A valine at the end of a helix, beside an alanine and just before a loop, offers a small hydrophobic foothold on our target, a bacterial metal-responsive transcription factor of the ArsR/SmtB family.

Here is the target: MDDKLLDELSLRAEIFKAMGHPSRLLILDTLAVGPRPVTDLANLVGDNMSTVSRHLSVLRTAGLIDSRRSANQIFYYLKVPCLPRFSACIQAEVKNRRKSRREDGSEPKCTQDCGLGGLSCQEP

And here is our starting nanobody: QVQLQESGGGLVQAGGSLRLSCAASGTTIGNIPMGWYRQAPGKQREWVAGINGDYLAVYADFVKGRFTISRDNAKNTVFLQMNSLKPEDTAVYYCNRGRGYDPERIPPWGKGTQVTVSS

In silico complex, binder last:
């Protein structure tokens, strides 16, 4: 692997590492619905503010979320437009695995286009 | 183009219930984030509830256990069950895609469905 390719893959790996926590996945899925104040995110995660703030810092450093001030509140929002489609594809696979504990052992195939084939995250 | 059509509104007495529907056409809405919004006369449109996939439902504080968002992918439809309605819930209700990503891909607002709650 040449050095340029290693650098690019390492940056992508850091993004995946930032997503690799159940609380951070919940935060991302919640923000896919719309921007939220930090207090709502803490309530949804079910954790104290310092722990939630640490999760938000990890996601922000990876460039997945950012914040802005609106009417004396700080709101967080997603920065990556393709993330909700990627998450939906992965969730469909998780759901299929729970359904596919069938006695015949067959696995259903993912039929949703999630844009993971190396093409853009734009709509078809 | 994706088109969203709200229905199920009407006149109801305080304490009553209504079930709103948001039917999508032009594409399958599947697991994408969807939301319900409302706008009373002279006020700004405000978010009411959202659903991501079939596992995550999020609600504004003012509905506090009275409303339930759900989806039926076979019908390409999102629902809002509204219970214990109050006069302050009177508004035109709209559905749309979740606002957490690129606003250029959000469909235009539909006509909405009127909900009127009498005291």
């Amino acid at each position: 692997m040449d050095d340029k390719l290693l650098d690019e893959l390492s940056l992508r790996a850091e993004i995946f590492k930032a997503m690799g926590h159940p609380s951070r996945l919940l935060i991302l899925d919640t923000l896919a619905v719309g921007p939220r104040p930090v207090t709502d995110l803490a309530n949804l995660v079910g954790d104290n503010m310092s722990t939630v703030s640490r999760h938000l810092s990890v996601l922000r450093t990876a460039g997945l979320i950012d914040s802005r001030r609106s009417a004396n509140q700080i709101f967080y929002y997603l920065k990556v437009p393709c993330l909700p489609r990627f998450s939906a594809c992965i969730q469909a696979e998780v759901k299929n695995r729970r359904k596919s504990r069938r006695e015949d052992g067959s696995e259903p195939k993912c039929t949703q286009d999630c844009g993971l084939g190396g093409l853009s995250c734009q709509e078809p | 183009q994706v088109q969203l059509q709200e229905s199920g509104g009407g006149l109801v007495q305080a304490g009553g219930s209504l079930r709103l529907s948001c039917a999508a056409s032009g594409t399958t809405i599947g697991n994408i984030p969807m939301g319900w919004y409302r706008q009373a006369p002279g006020k700004q449109r405000e978010w009411v509830a959202g659903i991501n996939g079939d596992y995550l439902a999020v609600y504004a504080d003012f509905v506090k256990g009275r409303f339930t968002i759900s989806r039926d992918n076979a019908k390409n439809t999102v629902f809002l069950q509204m219970n214990s309605l109050k006069p302050e819930d009177t508004a035109v209700y709209y559905c749309n895609r979740g606002r957490g990503y690129d606003p250029e891909r959000i469909p235009p607002w539909g006509k909405g469905t009127q909900v009127t709650v009498s005291s």

Numbering is sequential along each chain, with no antibody scheme. Every structure and outcome here is a computed prediction, and none is a laboratory measurement.

That valine is target V33, touched at the outset by the nanobody's P33 in CDR1, W47 in the framework and R99 in CDR3. All substitutions are in the nanobody, each made on the best design so far, the template.

## Mutant 1

N31S/G50S/D54S/Y55I is predicted to bind much worse. In the template's CDR2, D54 forms a salt bridge with target K95, and Y55 hydrogen-bonds to target D29. Serine lacks the charge and isoleucine the hydroxyl, which may matter, but the mutant cannot be placed reliably.

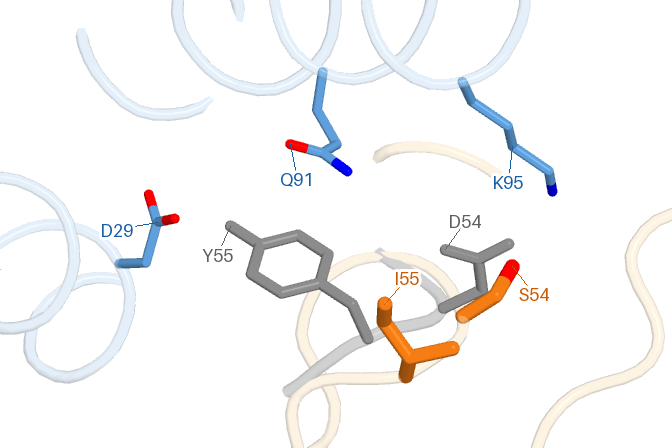
Y55I and D54S overlaid on the template's pose, with old side chains gray, new ones orange and target D29, Q91 and K95 blue. Here and below, any dashes link polar atoms that lie close in one sampled model; the text counts only contacts that most of the models share.

## Mutant 2

With N31D/G50A/G100A, predicted affinity decreases. G100 in CDR3 makes a backbone hydrogen bond with target A32, where an added methyl might intrude. With three substitutions and an uncertain pose, that remains a guess.

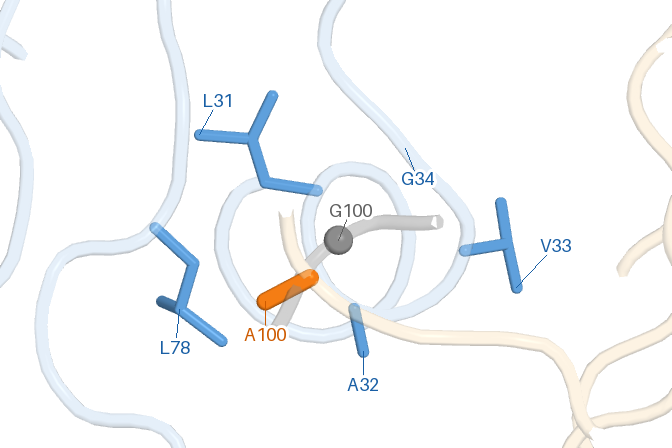
G100A beside target A32, V33 and L78.

## Mutant 3

D102F is predicted to strengthen binding and becomes the template. The CDR3 aspartate lay against target P81; phenylalanine instead settles among target P35, R68, F75 and Y77, a largely ring-lined patch that plausibly suits an aromatic. Nanobody E104 gains a salt bridge to target R68, while R99 loses its backbone bond to target V33.

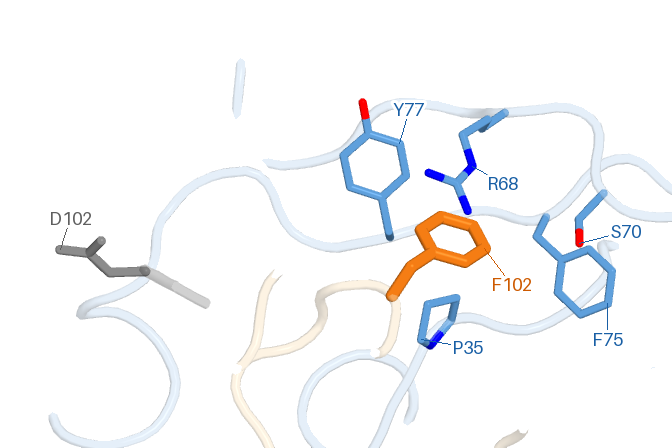
D102F near target P35, R68, F75 and Y77, with the old binder overlaid on the new pose.

## Mutant 4

Predicted binding is far weaker for P33W/G50V/F102V. No dependable pose emerges. Tryptophan may be too bulky where P33 meets target A32, V33 and P84, and valine may underfill the patch F102 occupied, but we cannot separate the effects.

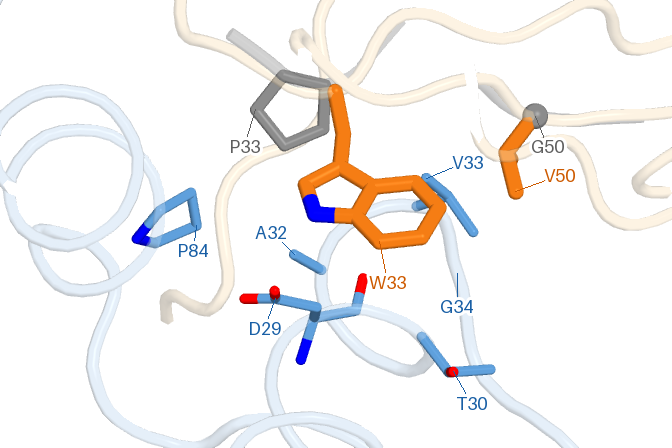
P33W and G50V overlaid on the template's pose, near target A32, V33 and P84.

## Mutant 5

I32L/Y55P/G98S leaves predicted affinity about the same, so the template stays. In CDR1, L32 leans on target R85, and in CDR3, S98 hydrogen-bonds to the backbone of target A32 and V33. Meanwhile CDR2 loses its hydrogen bonds to target D29 and its salt bridge to target K95. Gains and losses may cancel.

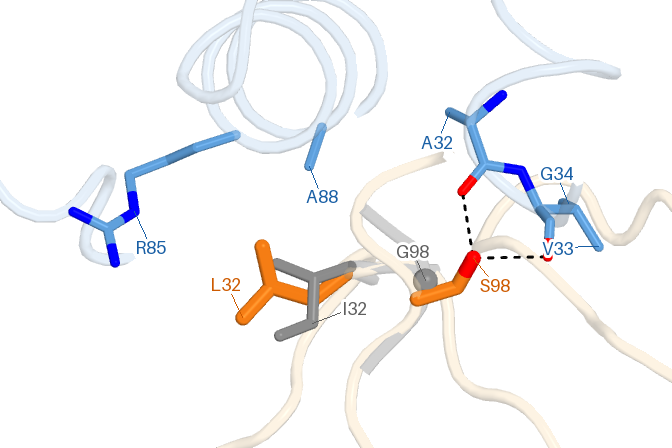
G98S and I32L with target A32, V33 and R85.

## Mutant 6

Y59E makes little difference to predicted binding and is not kept. Tyrosine and glutamate alike only graze target R36, so this CDR2 position seems peripheral.

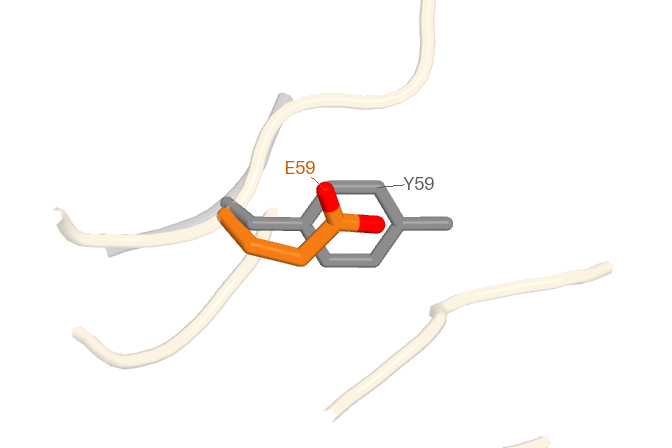
Y59E, with no target residue near enough to draw.

## Mutant 7

F102P is predicted to destabilize the complex. Proline merely brushes target P81, giving up the phenylalanine's patch, and E104 loses its salt bridge to target R68. The aromatic ring probably helps anchor CDR3.

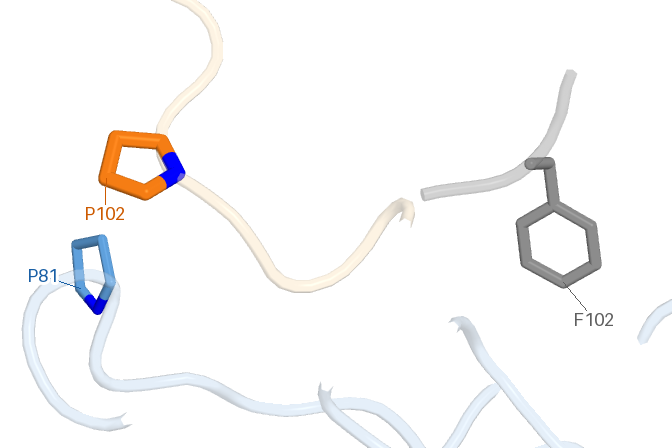
F102P near target P81, with the old binder overlaid on the new pose.

## Mutant 8

Predicted affinity increases with L56I/V58L/G98A/R99N, and all four carry forward. In CDR2, I56 stays against target D29 and T30, while the longer L58 keeps target V33 and trades target R36 for L44. In CDR3, A98 rests on target V33, which glycine hardly reached; N99, like the arginine, makes only glancing contact. Better hydrophobic cover of that valine may explain the gain, though no substitution is isolated.

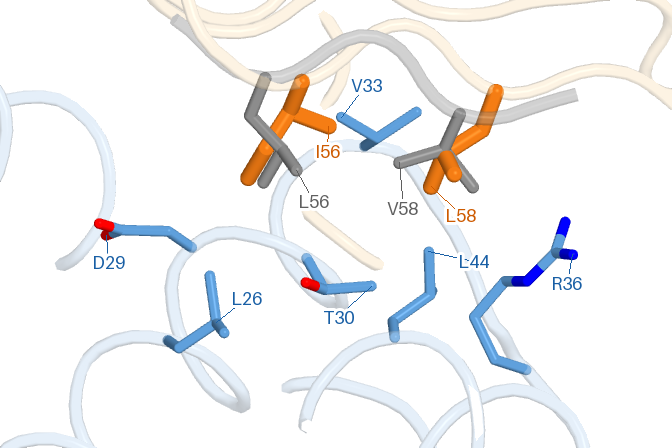
L56I and V58L with target D29, T30, V33, R36 and L44.

## Mutant 9

N31R/I32A/N99Y is predicted to weaken binding greatly. The template's N31 hydrogen-bonds to target Q112, and its I32 lies against target R85. Replacing these CDR1 residues could cost both contacts, or tyrosine could crowd CDR3; the pose is too uncertain to tell.

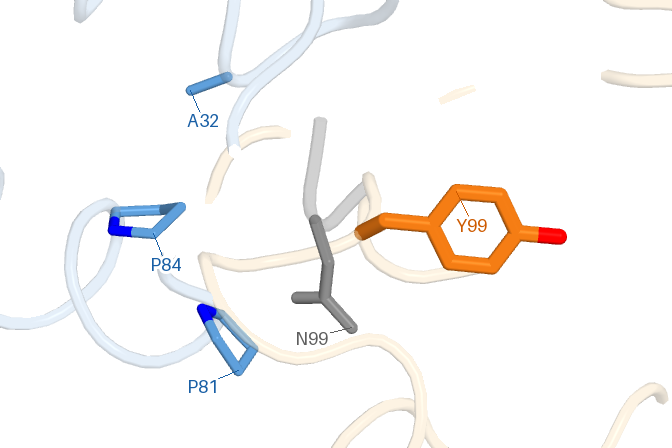
N99Y overlaid on the template's pose, near target A32, P81 and P84.

## Mutant 10

N52Y is predicted to bind better and joins the template. The CDR2 asparagine hydrogen-bonded to the backbone of target D29. Tyrosine spreads across target D29, A32 and P84 and bonds to that proline's backbone, apparently supplying both a broad surface and a polar tip.

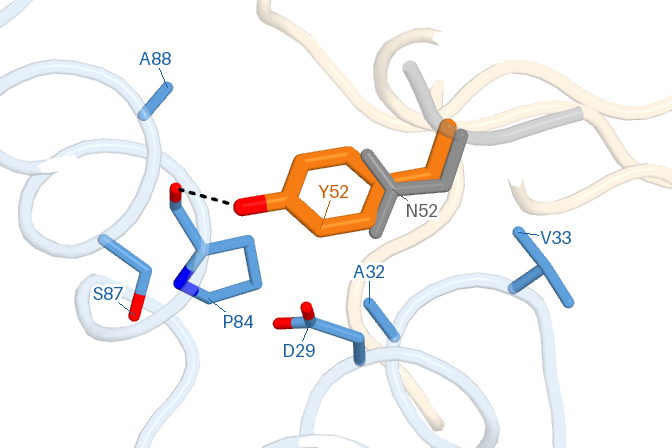
N52Y among target D29, A32, P84 and A88.

## Mutant 11

For P33E/L58I/G100S/Y101I, predicted affinity decreases sharply. Glutamate puts a charge where P33 met nonpolar target A32 and P84, and serine may disturb G100's backbone bonds to target A32 and L78. Without a trustworthy pose, neither can be singled out from the other substitutions.

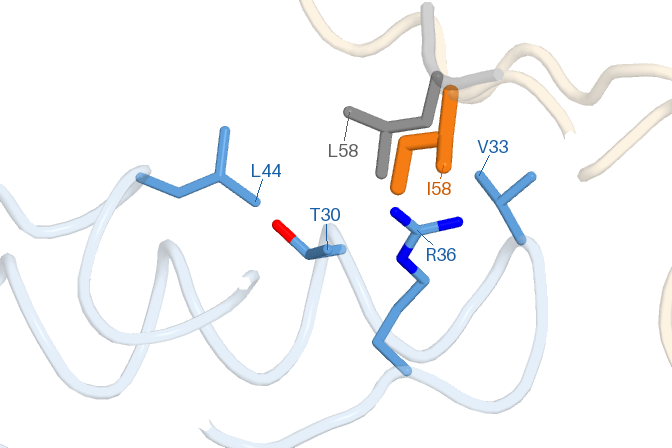
L58I near target T30, V33, R36 and L44.

## Mutant 12

Predicted binding is weaker with A98M. Both side chains contact target V33. Nanobody W47 loses a hydrogen bond to that valine's backbone, while Y101 gains one to the backbone of target K79. This trade explains little; methionine may simply be too large here.

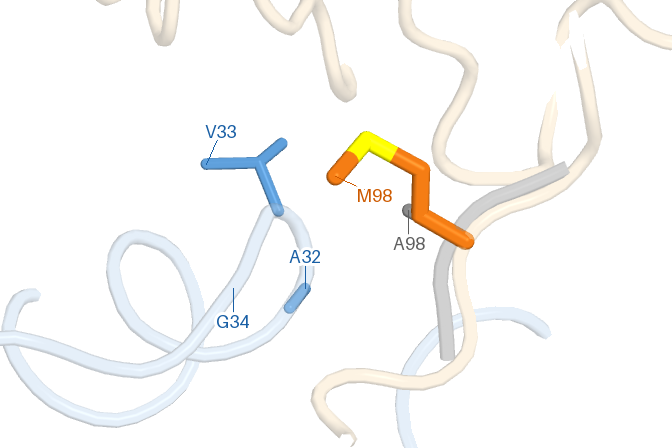
A98M beside target A32, V33 and G34.

## Mutant 13

P33V is predicted to bind far worse. Proline touches target A32 and P84, whereas valine touches target A32 and V33. In CDR2, Y55 also leaves target L26, and I56 leaves target V33. Proline's rigid ring may therefore help seat the neighbouring loop too.

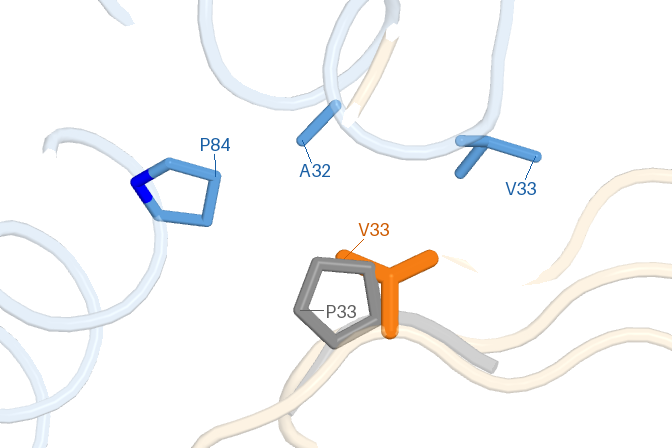
P33V with target A32, V33 and P84.

## Mutant 14

Y52I is predicted to destabilize the complex severely. Isoleucine contacts target D29 and V33 but loses the tyrosine's hold on target A32 and P84, hydrogen bond included. Hydrophobicity alone seems a poor substitute for reach and a hydroxyl.

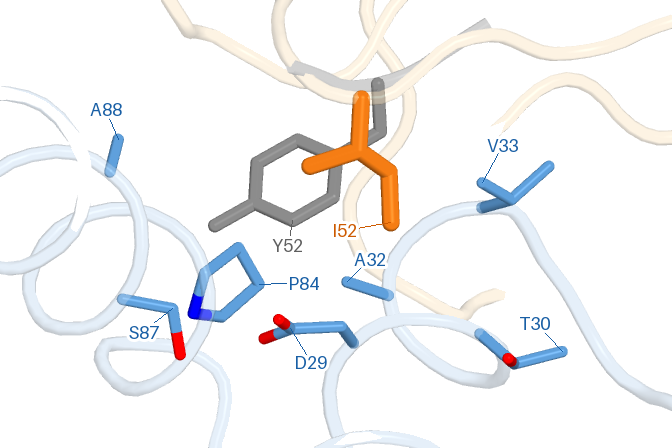
Y52I near target D29, A32, V33 and P84.

## Mutant 15

With G30S/P103I/I106L, predicted binding is stronger, and we have a new template. None of these CDR1 and CDR3 positions touches the target consistently, before or after. Elsewhere, P33 gains contact with target V33 and D54 with target K95, while W47 and L58 each lose an interaction. The effect may be indirect; the contacts do not settle it.

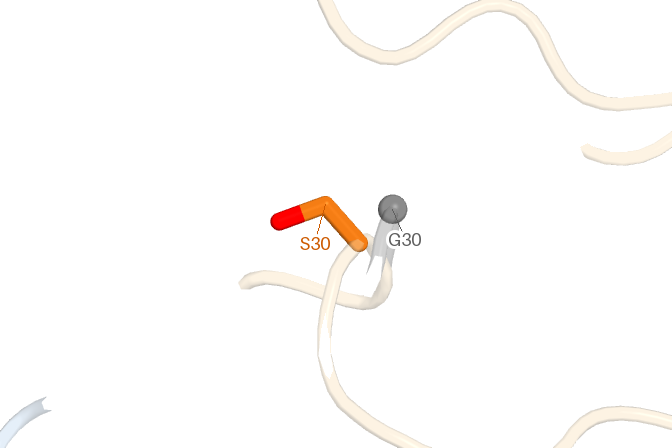
G30S, with no target residue within drawing distance.

## Mutant 16

I56V/A98M/N99D brings a large decrease in predicted affinity. V56 and M98 still contact target V33, but G100 loses its backbone bonds to target A32 and L78, and R97 approaches the like-charged target R85. Added bulk or charge in CDR3 may displace the loop.

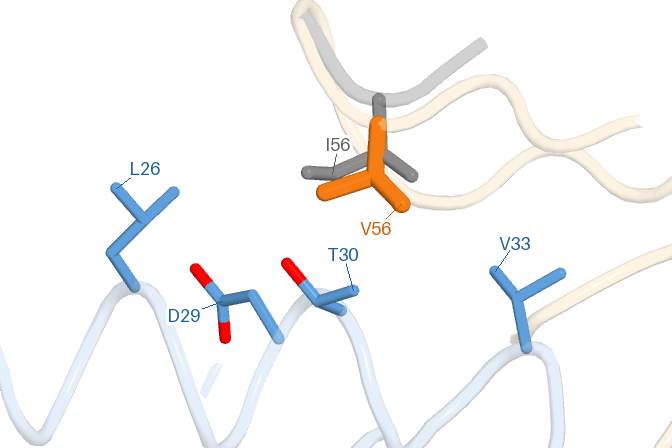
I56V near target L26, D29, T30 and V33.

## Mutant 17

N31F/Y52L/I56L/F102D is predicted to bind much worse. F31 gains packing against target R85, A88, C89 and A92. However, L52 cannot make tyrosine's hydrogen bonds to the backbone of target P84 and A88, and D102 has no lasting contact. Those losses probably outweigh the gain.

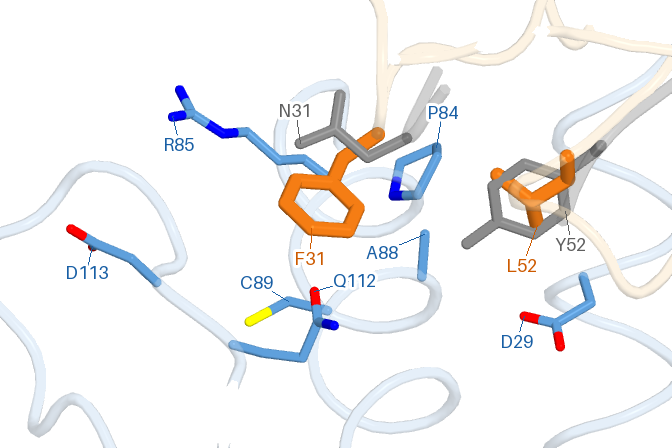
Y52L and N31F with target D29, P84, R85, A88 and C89.

## What this target wants

The best design is mutant 15, predicted to bind far better than the start. It carries G30S/N52Y/L56I/V58L/G98A/R99N/D102F/P103I/I106L.

Its sequence is: QVQLQESGGGLVQAGGSLRLSCAASGTTISNIPMGWYRQAPGKQREWVAGIYGDYIALYADFVKGRFTISRDNAKNTVFLQMNSLKPEDTAVYYCNRANGYFIERLPPWGKGTQVTVSS

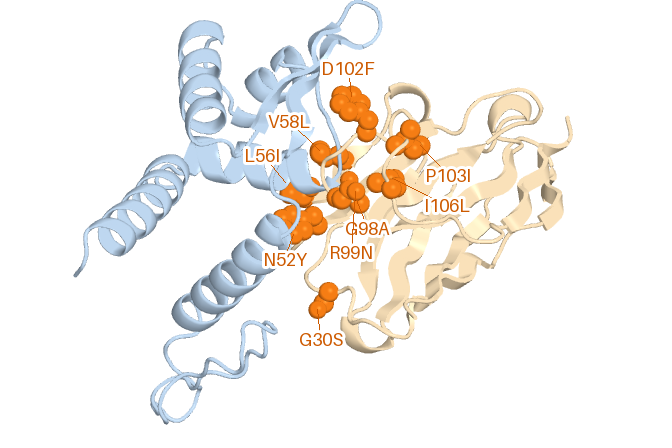
The final complex, with the target pale blue, the binder pale orange and side chains that differ from the start as orange spheres.

The predictions favor three nanobody side chains most clearly, each supported by single substitutions. Proline at 33 sits on target A32, V33 and P84. Tyrosine at 52 reaches from target D29 to the backbone of target P84 and A88. Phenylalanine at 102 covers target P35, R68, F75 and Y77, with nanobody E104 pairing with that arginine.

More tentatively, since the evidence comes largely from combined substitutions, they favor aliphatic residues at 56 and 58, a small residue at 98, and glycine at 100 for close backbone pairing. Nanobody D54 and Y55 add polar contacts to target K95 and D29, though one mutant loses these at no net predicted cost.

What they disfavor is replacing the proline at 33, putting a long side chain at 98, or trading the aromatic rings at 52 and 102 for smaller side chains.